Substitutions in a minibinder against a Nocardia carboxypeptidase regulatory-like domain-containing protein

A tyrosine on a loop is the only aromatic residue at the site considered here, on a carboxypeptidase regulatory-like domain-containing protein from Nocardia. Much of the remaining site consists of small residues, which tend to leave the backbone accessible.

Target sequence: MRRLIGMSVLGVGLLAIAQGAGVAGADPAPAGQGTLRVQAQMTGAEPYAVAGAQIGITTCAAGPMLTTLTTGPDGTAATNLPPGCYQAQFTSASGCEPKSSTSVKVDVVPAATQTADFKVSCA

Starting binder, 90 residues: NNKKKPSKKTKKKIKKAKRMIRRIVRRYVKRYKRKNKGKSAAKKERAAERLEKRLLRRIRRFLRKNGFPSEVIAHLSPYFFWFFDQEVNQ

Computed backbone of the complex, before any changes:
């Protein structure tokens, strides 16, 4: 688990993660695309942000992983995608376990942001 | 009636703790990089994992001694892991 977190921070930075960590105030998506945003938060009275959560993105028809997003210190990450049906799949976060569905369906629409929310319990 | 929501005082303590975490991680990762220069990738990875475990234990112990609630310490753990990986891999 921890080795994957370290590798993901380095390896995933070449794909989409550098584009969309902390999407607030980000540039609009390219014409015809929308934004898929993921958010990882702790369970409890205060939904503290969870940095370093890894979420894989596929289409709803299954198939290969299109990209992996790693949440930043605000607990979010994002990527721009063509309109369509996607699944956001929570794979890991060091020291945390999922407390919500690990696969969330997201319909990306043009010029809008859609968010997949994940809840975790951390130690 | 929700006493678990963070006050401005609690938010300030969390920010100070994150700054302390960043300072400690930077110092020890710099030493780690010097000590492990020229070693194989496998040896570097194992040494980094040992350092990560040691630092997390020390940081958690310090936070508990200074009265941080367990929920806040749990929040700071993934932040530590994220920042440690950033420093090791830059």
């Amino acid at each position: 688990m921890r080795r994957l977190i370290g590798m993901s921070v380095l390896g995933v930075g070449l794909l989409a993660i550098a584009q969309g960590a902390g999407v607030a105030g980000a540039d609009p998506a390219p014409a015809g695309q929308g934004t898929l945003r993921v958010q990882a938060q702790m369970t409890g009275a205060e939904p503290y942000a969870v940095a370093g959560a890894q979420i894989g993105i596929t289409t709803c028809a299954a198939g290969p992983m299109l990209t992996t997003l790693t949440t930043g210190p605000d607990g979010t990450a994002a990527t721009n995608l063509p309109p369509g049906c996607y699944q956001a799949q929570f794979t890991s976060a060091s020291g945390c376990e999922p407390k919500s569905s690990t696969s969330v369906k997201v319909d990306v629409v043009p010029a809008a942001t859609q968010t997949a929310d994940f809840k975790v319990s951390c130690a | 009636n929700n006493k678990k929501k963070p006050s401005k005082k609690t938010k300030k303590k969390i920010k100070k703790a994150k700054r302390m975490i960043r300072r400690i991680v930077r110092r020890y990762v710099k030493r780690y990089k010097r000590k492990n220069k020229g070693k194989s990738a496998a040896k570097k990875e194992r040494a980094a994992e040992r350092l990560e475990k040691r630092l997390l234990r020390r940081i958690r112990r310090f936070l508990r001694k200074n009265g941080f609630p367990s929920e806040v310490i749990a929040h700071l753990s993934p932040y530590f892991f994220w920042f440690f990986d950033q420093e090791v891999n830059q």

All structures and effects on binding come from computer modelling, and none has been measured.

In the starting design, helix 3 makes most of the contacts. Binder Glu71 and His75, together with Ile14 of helix 1, lie against target Tyr48, while helix 2 reaches both ends of the target chain. Each design is compared with the reference, the best design so far.

Design 1. The substitution p.Gln86Arg changes a helix 3 residue that has no stable contact with the target. It is predicted to be harmful. The arginine finds no partner either, and although binder Pro6 now meets target Tyr48, the contacts do not explain the decline.

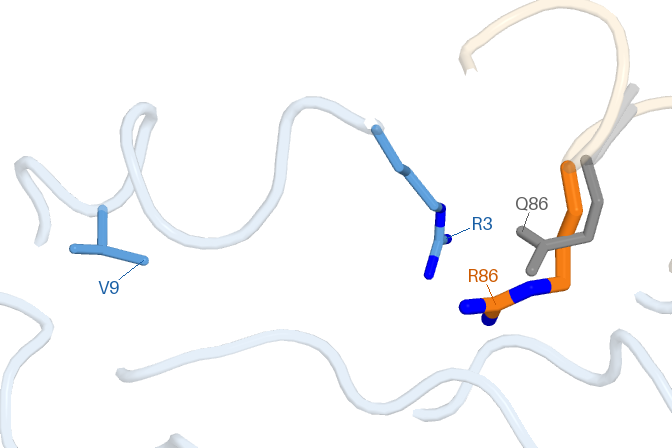
The p.Gln86Arg site, with the old side chain in gray, the new one in orange, and target Arg3 and Val9 in blue. These views use one predicted model apiece and draw its polar contacts as dashes; only those that persist from model to model count as bonds in the text.

Design 2. In helix 3, p.Trp82Ala replaces a ring that rests on target Ala51, Gly52 and Pro73. Predicted binding is greatly reduced, and no reliable complex emerges. A methyl group probably cannot cover these small residues as the broad indole does.

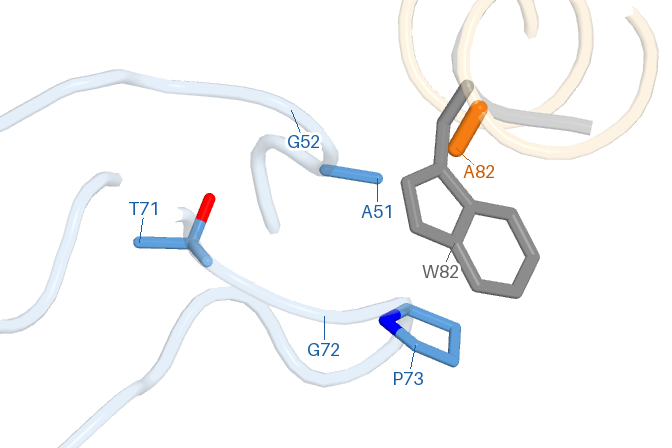
The p.Trp82Ala variant overlaid on the reference pose, beside target Ala51, Gly52 and Pro73.

Design 3. Here p.Lys4Arg alters a loop residue touching target Ala45, and p.Glu49Pro a helix 2 residue without a persistent contact. The design is predicted to bind far worse, and its placement is uncertain. Proline may disrupt helix 2, but neither substitution is tested alone.

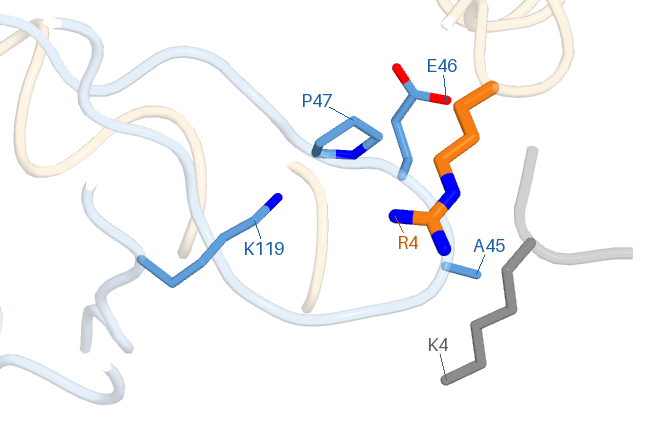
The p.Lys4Arg site overlaid on the reference pose, near target Ala45 and Glu46.

Design 4. This design combines p.Ile14Leu, where helix 1 meets target Tyr48, with p.Phe81Val, where helix 3 meets target Ser94. It is predicted to bind much more weakly, with no dependable pose. The lost aromatic ring, the altered branching beside the tyrosine, or both could be responsible.

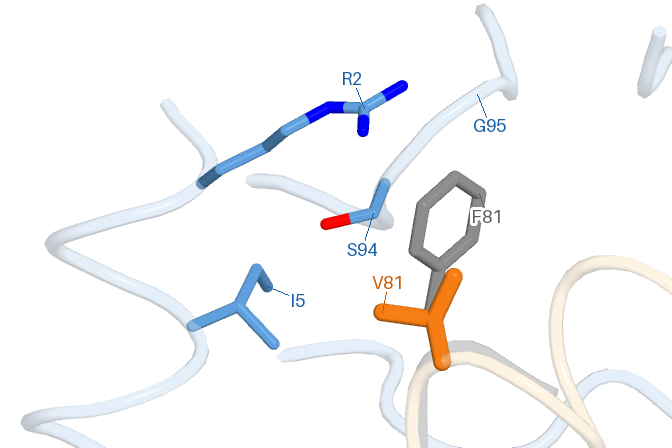
The p.Phe81Val site overlaid on the reference pose, near target Ser94 and Gly95.

Design 5. In helix 2, p.Arg46Lys exchanges a residue that makes no lasting target contact. Predicted binding is essentially unchanged, and the starting design remains the reference. Lysine also stays unengaged and preserves the charge, which probably explains the tolerance.

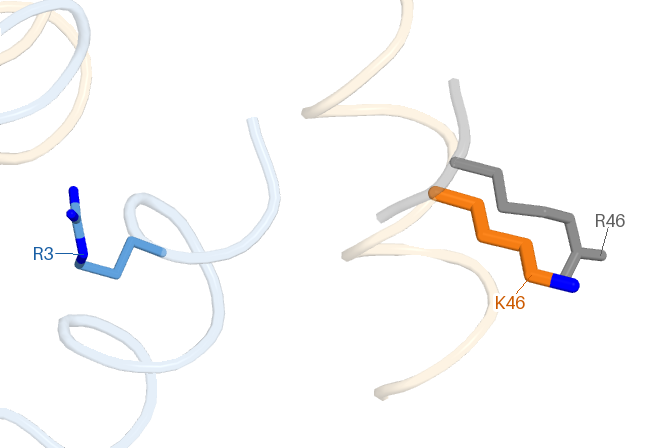
The p.Arg46Lys site with target Arg3.

Design 6. Near the start of helix 3, p.Val72Pro replaces a residue that grazes target Tyr48. The substitution is predicted to be helpful and is carried forward. Proline likewise only brushes the tyrosine. Elsewhere, binder Asp85 gains a salt bridge to target Arg3, while binder Ser77 loses its hydrogen bond to target Ala123 and binder Pro78 its contact with target Cys122. Proline often suits a helix's first turn and may subtly reposition this one.

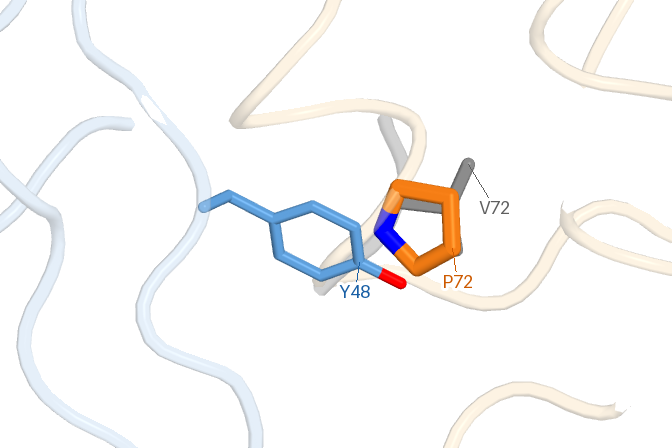
The p.Val72Pro site beside target Tyr48.

Design 7. With p.Trp82Leu, an aliphatic side chain replaces the indole lying on target Ala51, Gly52 and Pro73. The design is predicted to bind far worse and cannot be placed reliably. Together with design 2, this suggests that the patch needs a large, flat partner as well as hydrophobicity.

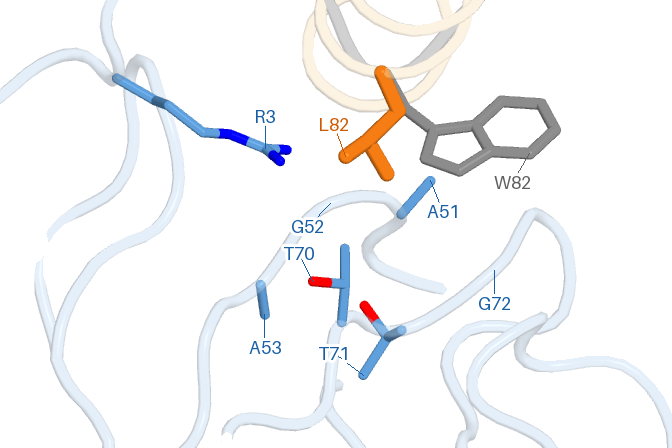
The p.Trp82Leu variant overlaid on the reference pose, near target Ala51, Gly52 and Gly72.

Design 8. Next, p.Ala41Phe, at a helix 2 position without stable contacts, accompanies p.Trp82Val, over target Ala51, Gly52 and Pro73. Predicted binding is sharply reduced, with no convincing complex. Given designs 2 and 7, losing tryptophan could suffice, although the phenylalanine's share is unknown.

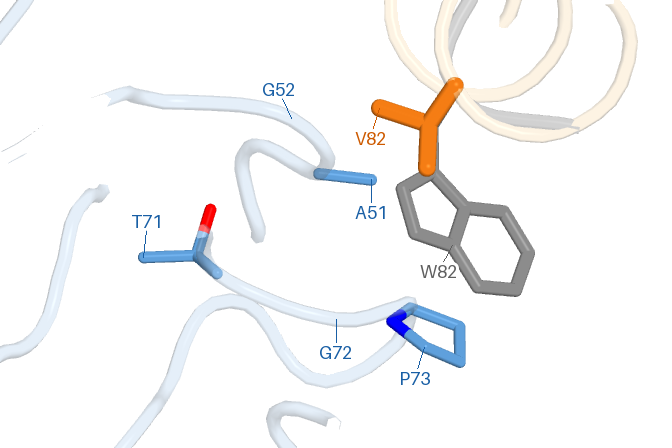
The p.Trp82Val site overlaid on the reference pose, beside target Ala51, Gly52 and Pro73.

Design 9. The substitution p.Lys4Ile changes a loop residue that now lacks a stable contact, and p.Pro78Gly a helix 3 residue set against target Val50 and Cys96. The pair is predicted to be very harmful. Binder Ile4 merely skims target Ala45, as binder Gly78 does target Ala51. The binder shifts, losing the hydrogen bond from its Arg60 to target Ala123 and the contact of its Trp82 with target Gly52. Removing the side chain at 78 is a plausible but unisolated cause.

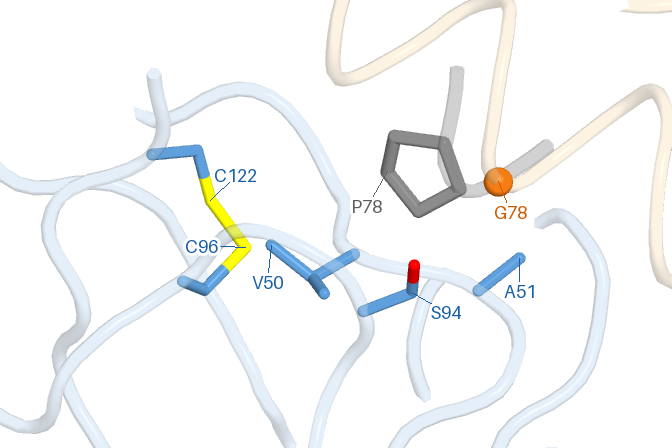
The p.Pro78Gly site with target Val50, Ala51 and Cys96.

Design 10. In helix 2, p.Glu45Gln changes a residue lightly touching target Leu4 and Ile5; in helix 3, p.Asn89Thr changes one hydrogen-bonded to the backbone of target Gly6. Predicted binding is improved, and both enter the reference. Binder Gln45 settles against Leu4 and Ile5 and hydrogen-bonds to the latter's backbone, and binder Glu52 also meets Ile5. Binder Thr89 only grazes target Gly6 and Gly13. The glutamine amide may help by donating a hydrogen bond that glutamate cannot, but the gain belongs to the pair.

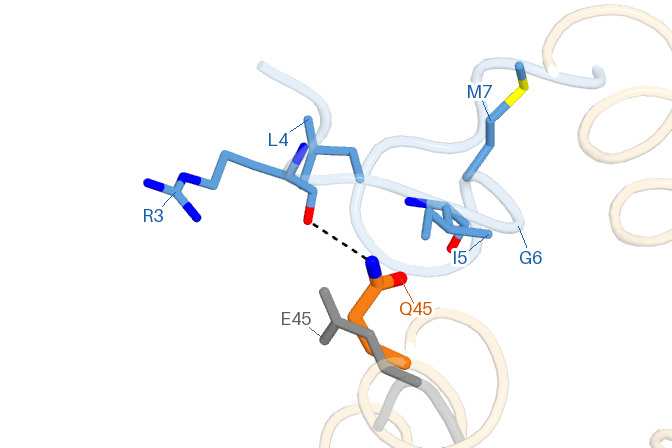
The p.Glu45Gln site with target Leu4 and Ile5.

Design 11. In helix 2, p.Arg60Met replaces a residue hydrogen-bonded to the backbone of target Ala123. The design is predicted to bind far more weakly and has no trustworthy pose. Ala123 ends the target chain and probably favors a positively charged donor, which methionine is not.

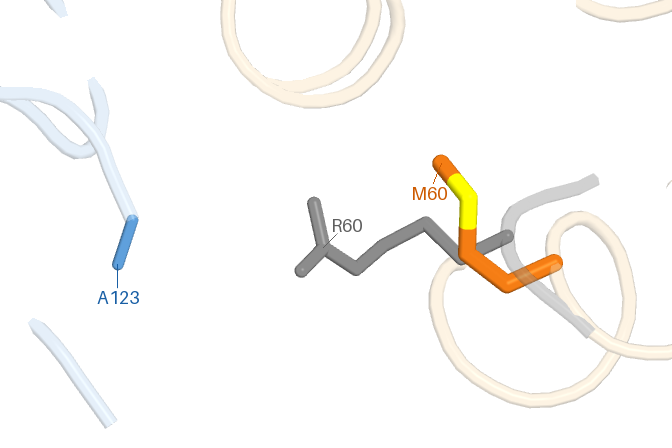
The p.Arg60Met site with target Ala123.

Design 12. In helix 3, p.Asp85Gly changes a residue now in light contact with target Ile5, Gly6 and Met7. It is predicted to be very harmful, leaving the complex poorly defined. Such faint contacts hardly explain the loss, though glycine may loosen the helix.

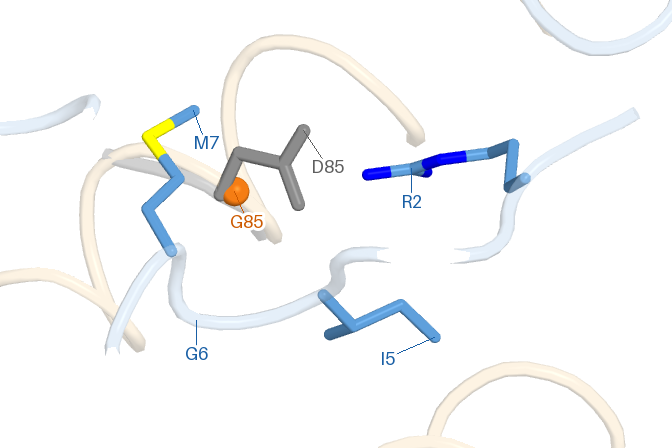
The p.Asp85Gly variant overlaid on the reference pose, near target Ile5, Gly6 and Met7.

Design 13. The substitution p.Ala41Ile enlarges a helix 2 residue with no regular target partner. The design is predicted to bind worse, even though isoleucine reaches target Met7. Its beta-branched shape may suit the helix less well, offsetting the added contact.

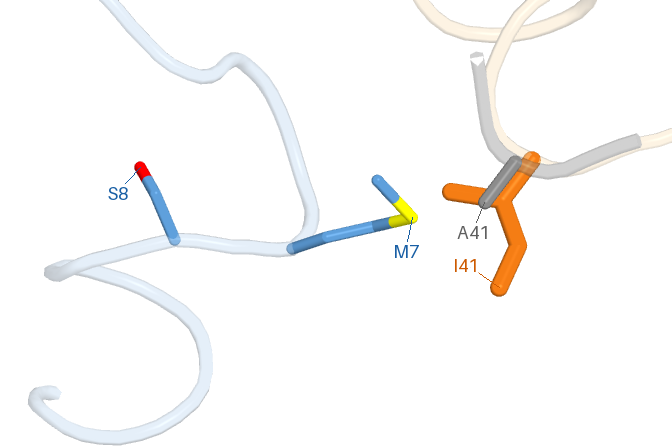
The p.Ala41Ile site with target Met7 and Ser8.

Design 14. With p.Asp85Tyr, an aromatic ring replaces the carboxylate that skirts target Ile5, Gly6 and Met7. Predicted binding is greatly reduced, and no reliable arrangement is found. Since glycine also fares badly, a compact acidic group may suit this position near the target's basic amino-terminal segment.

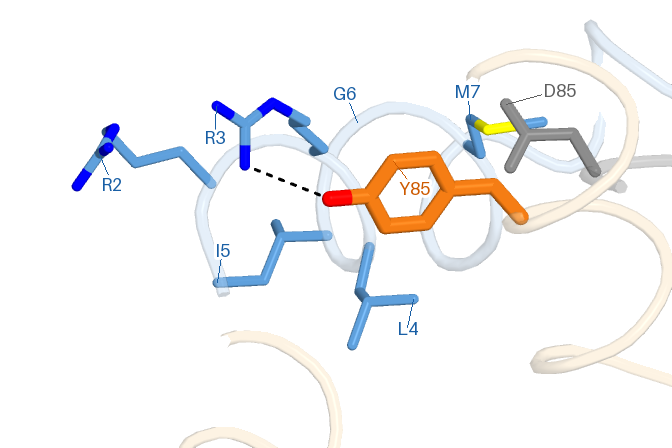
The p.Asp85Tyr site with target residues Arg2 through Met7.

Design 15. In helix 3, p.Pro78Asn replaces the ring lying against target Val50 and Cys96. The design is predicted to bind more tightly and becomes the reference. Asparagine keeps both contacts and adds hydrogen bonds to the backbone of target Ala51 and Ser94. Binder Glu71 gains contact with target Gly44, while binder Trp82 loses target Gly52. The amide probably helps by filling the space while pairing with accessible backbone groups.

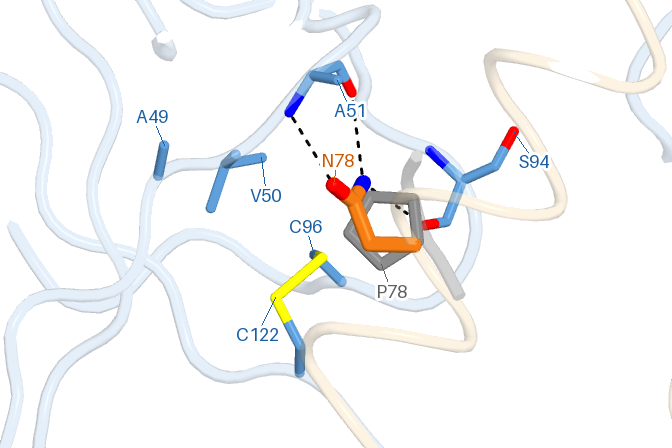
The p.Pro78Asn site with target Val50, Ala51, Ser94 and Cys96.

Design 16. The substitution p.Glu71Asp shortens a helix 3 residue that touches target Gly44 and hydrogen-bonds to the backbone of target Ala45. It is predicted to be harmless but is not retained. Aspartate meets target Met42 instead, and binder Thr89 loses a hydrogen bond that it makes to target Gly6 in the reference. The new contact may offset these losses.

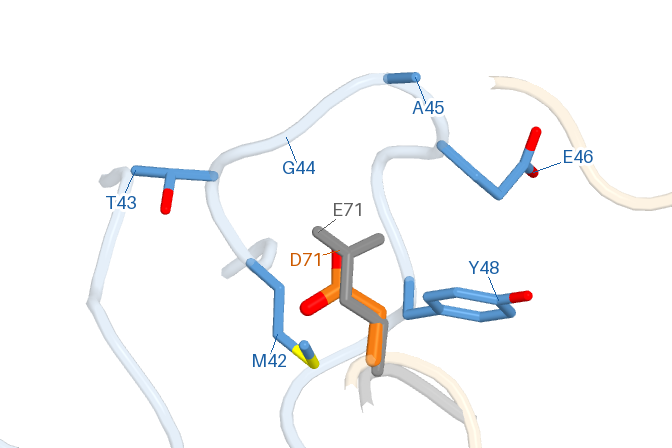
The p.Glu71Asp site with target Met42, Gly44 and Ala45.

Design 17. In helix 2, p.Glu49Ser replaces a residue that now lies against target Arg2 and Ile5 and forms a salt bridge with the arginine. Predicted binding is about the same, so the reference stands. Serine only brushes Ile5, and binder Gln45, Ala48 and Thr89 lose interactions with target Leu4, Ile5 and Gly6, respectively. These interactions and the salt bridge apparently contribute little overall.

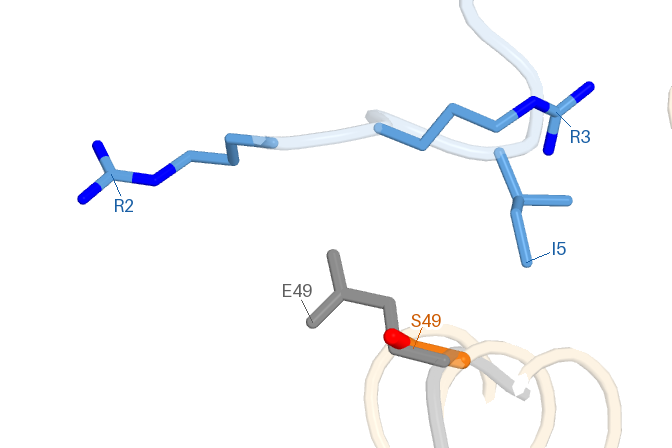
The p.Glu49Ser site with target Arg2, Arg3 and Ile5.

The best overall is design 15, which carries p.Glu45Gln, p.Val72Pro, p.Pro78Asn and p.Asn89Thr. It is predicted to bind far better than the starting design, and its interface is modelled with confidence.

Final binder sequence: NNKKKPSKKTKKKIKKAKRMIRRIVRRYVKRYKRKNKGKSAAKKQRAAERLEKRLLRRIRRFLRKNGFPSEPIAHLSNYFFWFFDQEVTQ

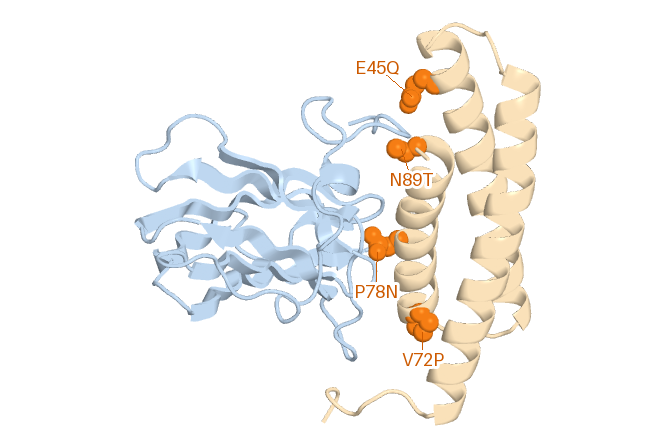
The final complex, with the target in pale blue, the binder in pale orange and the substituted side chains as orange spheres.

The predictions favor a binder whose helix 3 covers the target's small residues and hydrogen-bonds to its backbone. The clearest preferences on the binder are a broad aromatic at 82 over target Ala51 and Pro73, a small amide at 78 against target Val50 and Cys96, aspartate at 85 near target Gly6, and, in helix 2, arginine at 60 reaching target Ala123. Proline is favored at 72, where it joins binder Ile14 and His75 around target Tyr48. Binder Gln45 and Thr89 are supported only as a pair, as is keeping Ile14 and Phe81.

Binder positions 46, 49 and 71 tolerate the polar replacements tried. The predictions argue against smaller side chains at 82, methionine at 60, glycine or tyrosine at 85, isoleucine at 41 and arginine at 86. Proline at 49 and glycine at 78 are also suspect, although each appears only alongside a second substitution.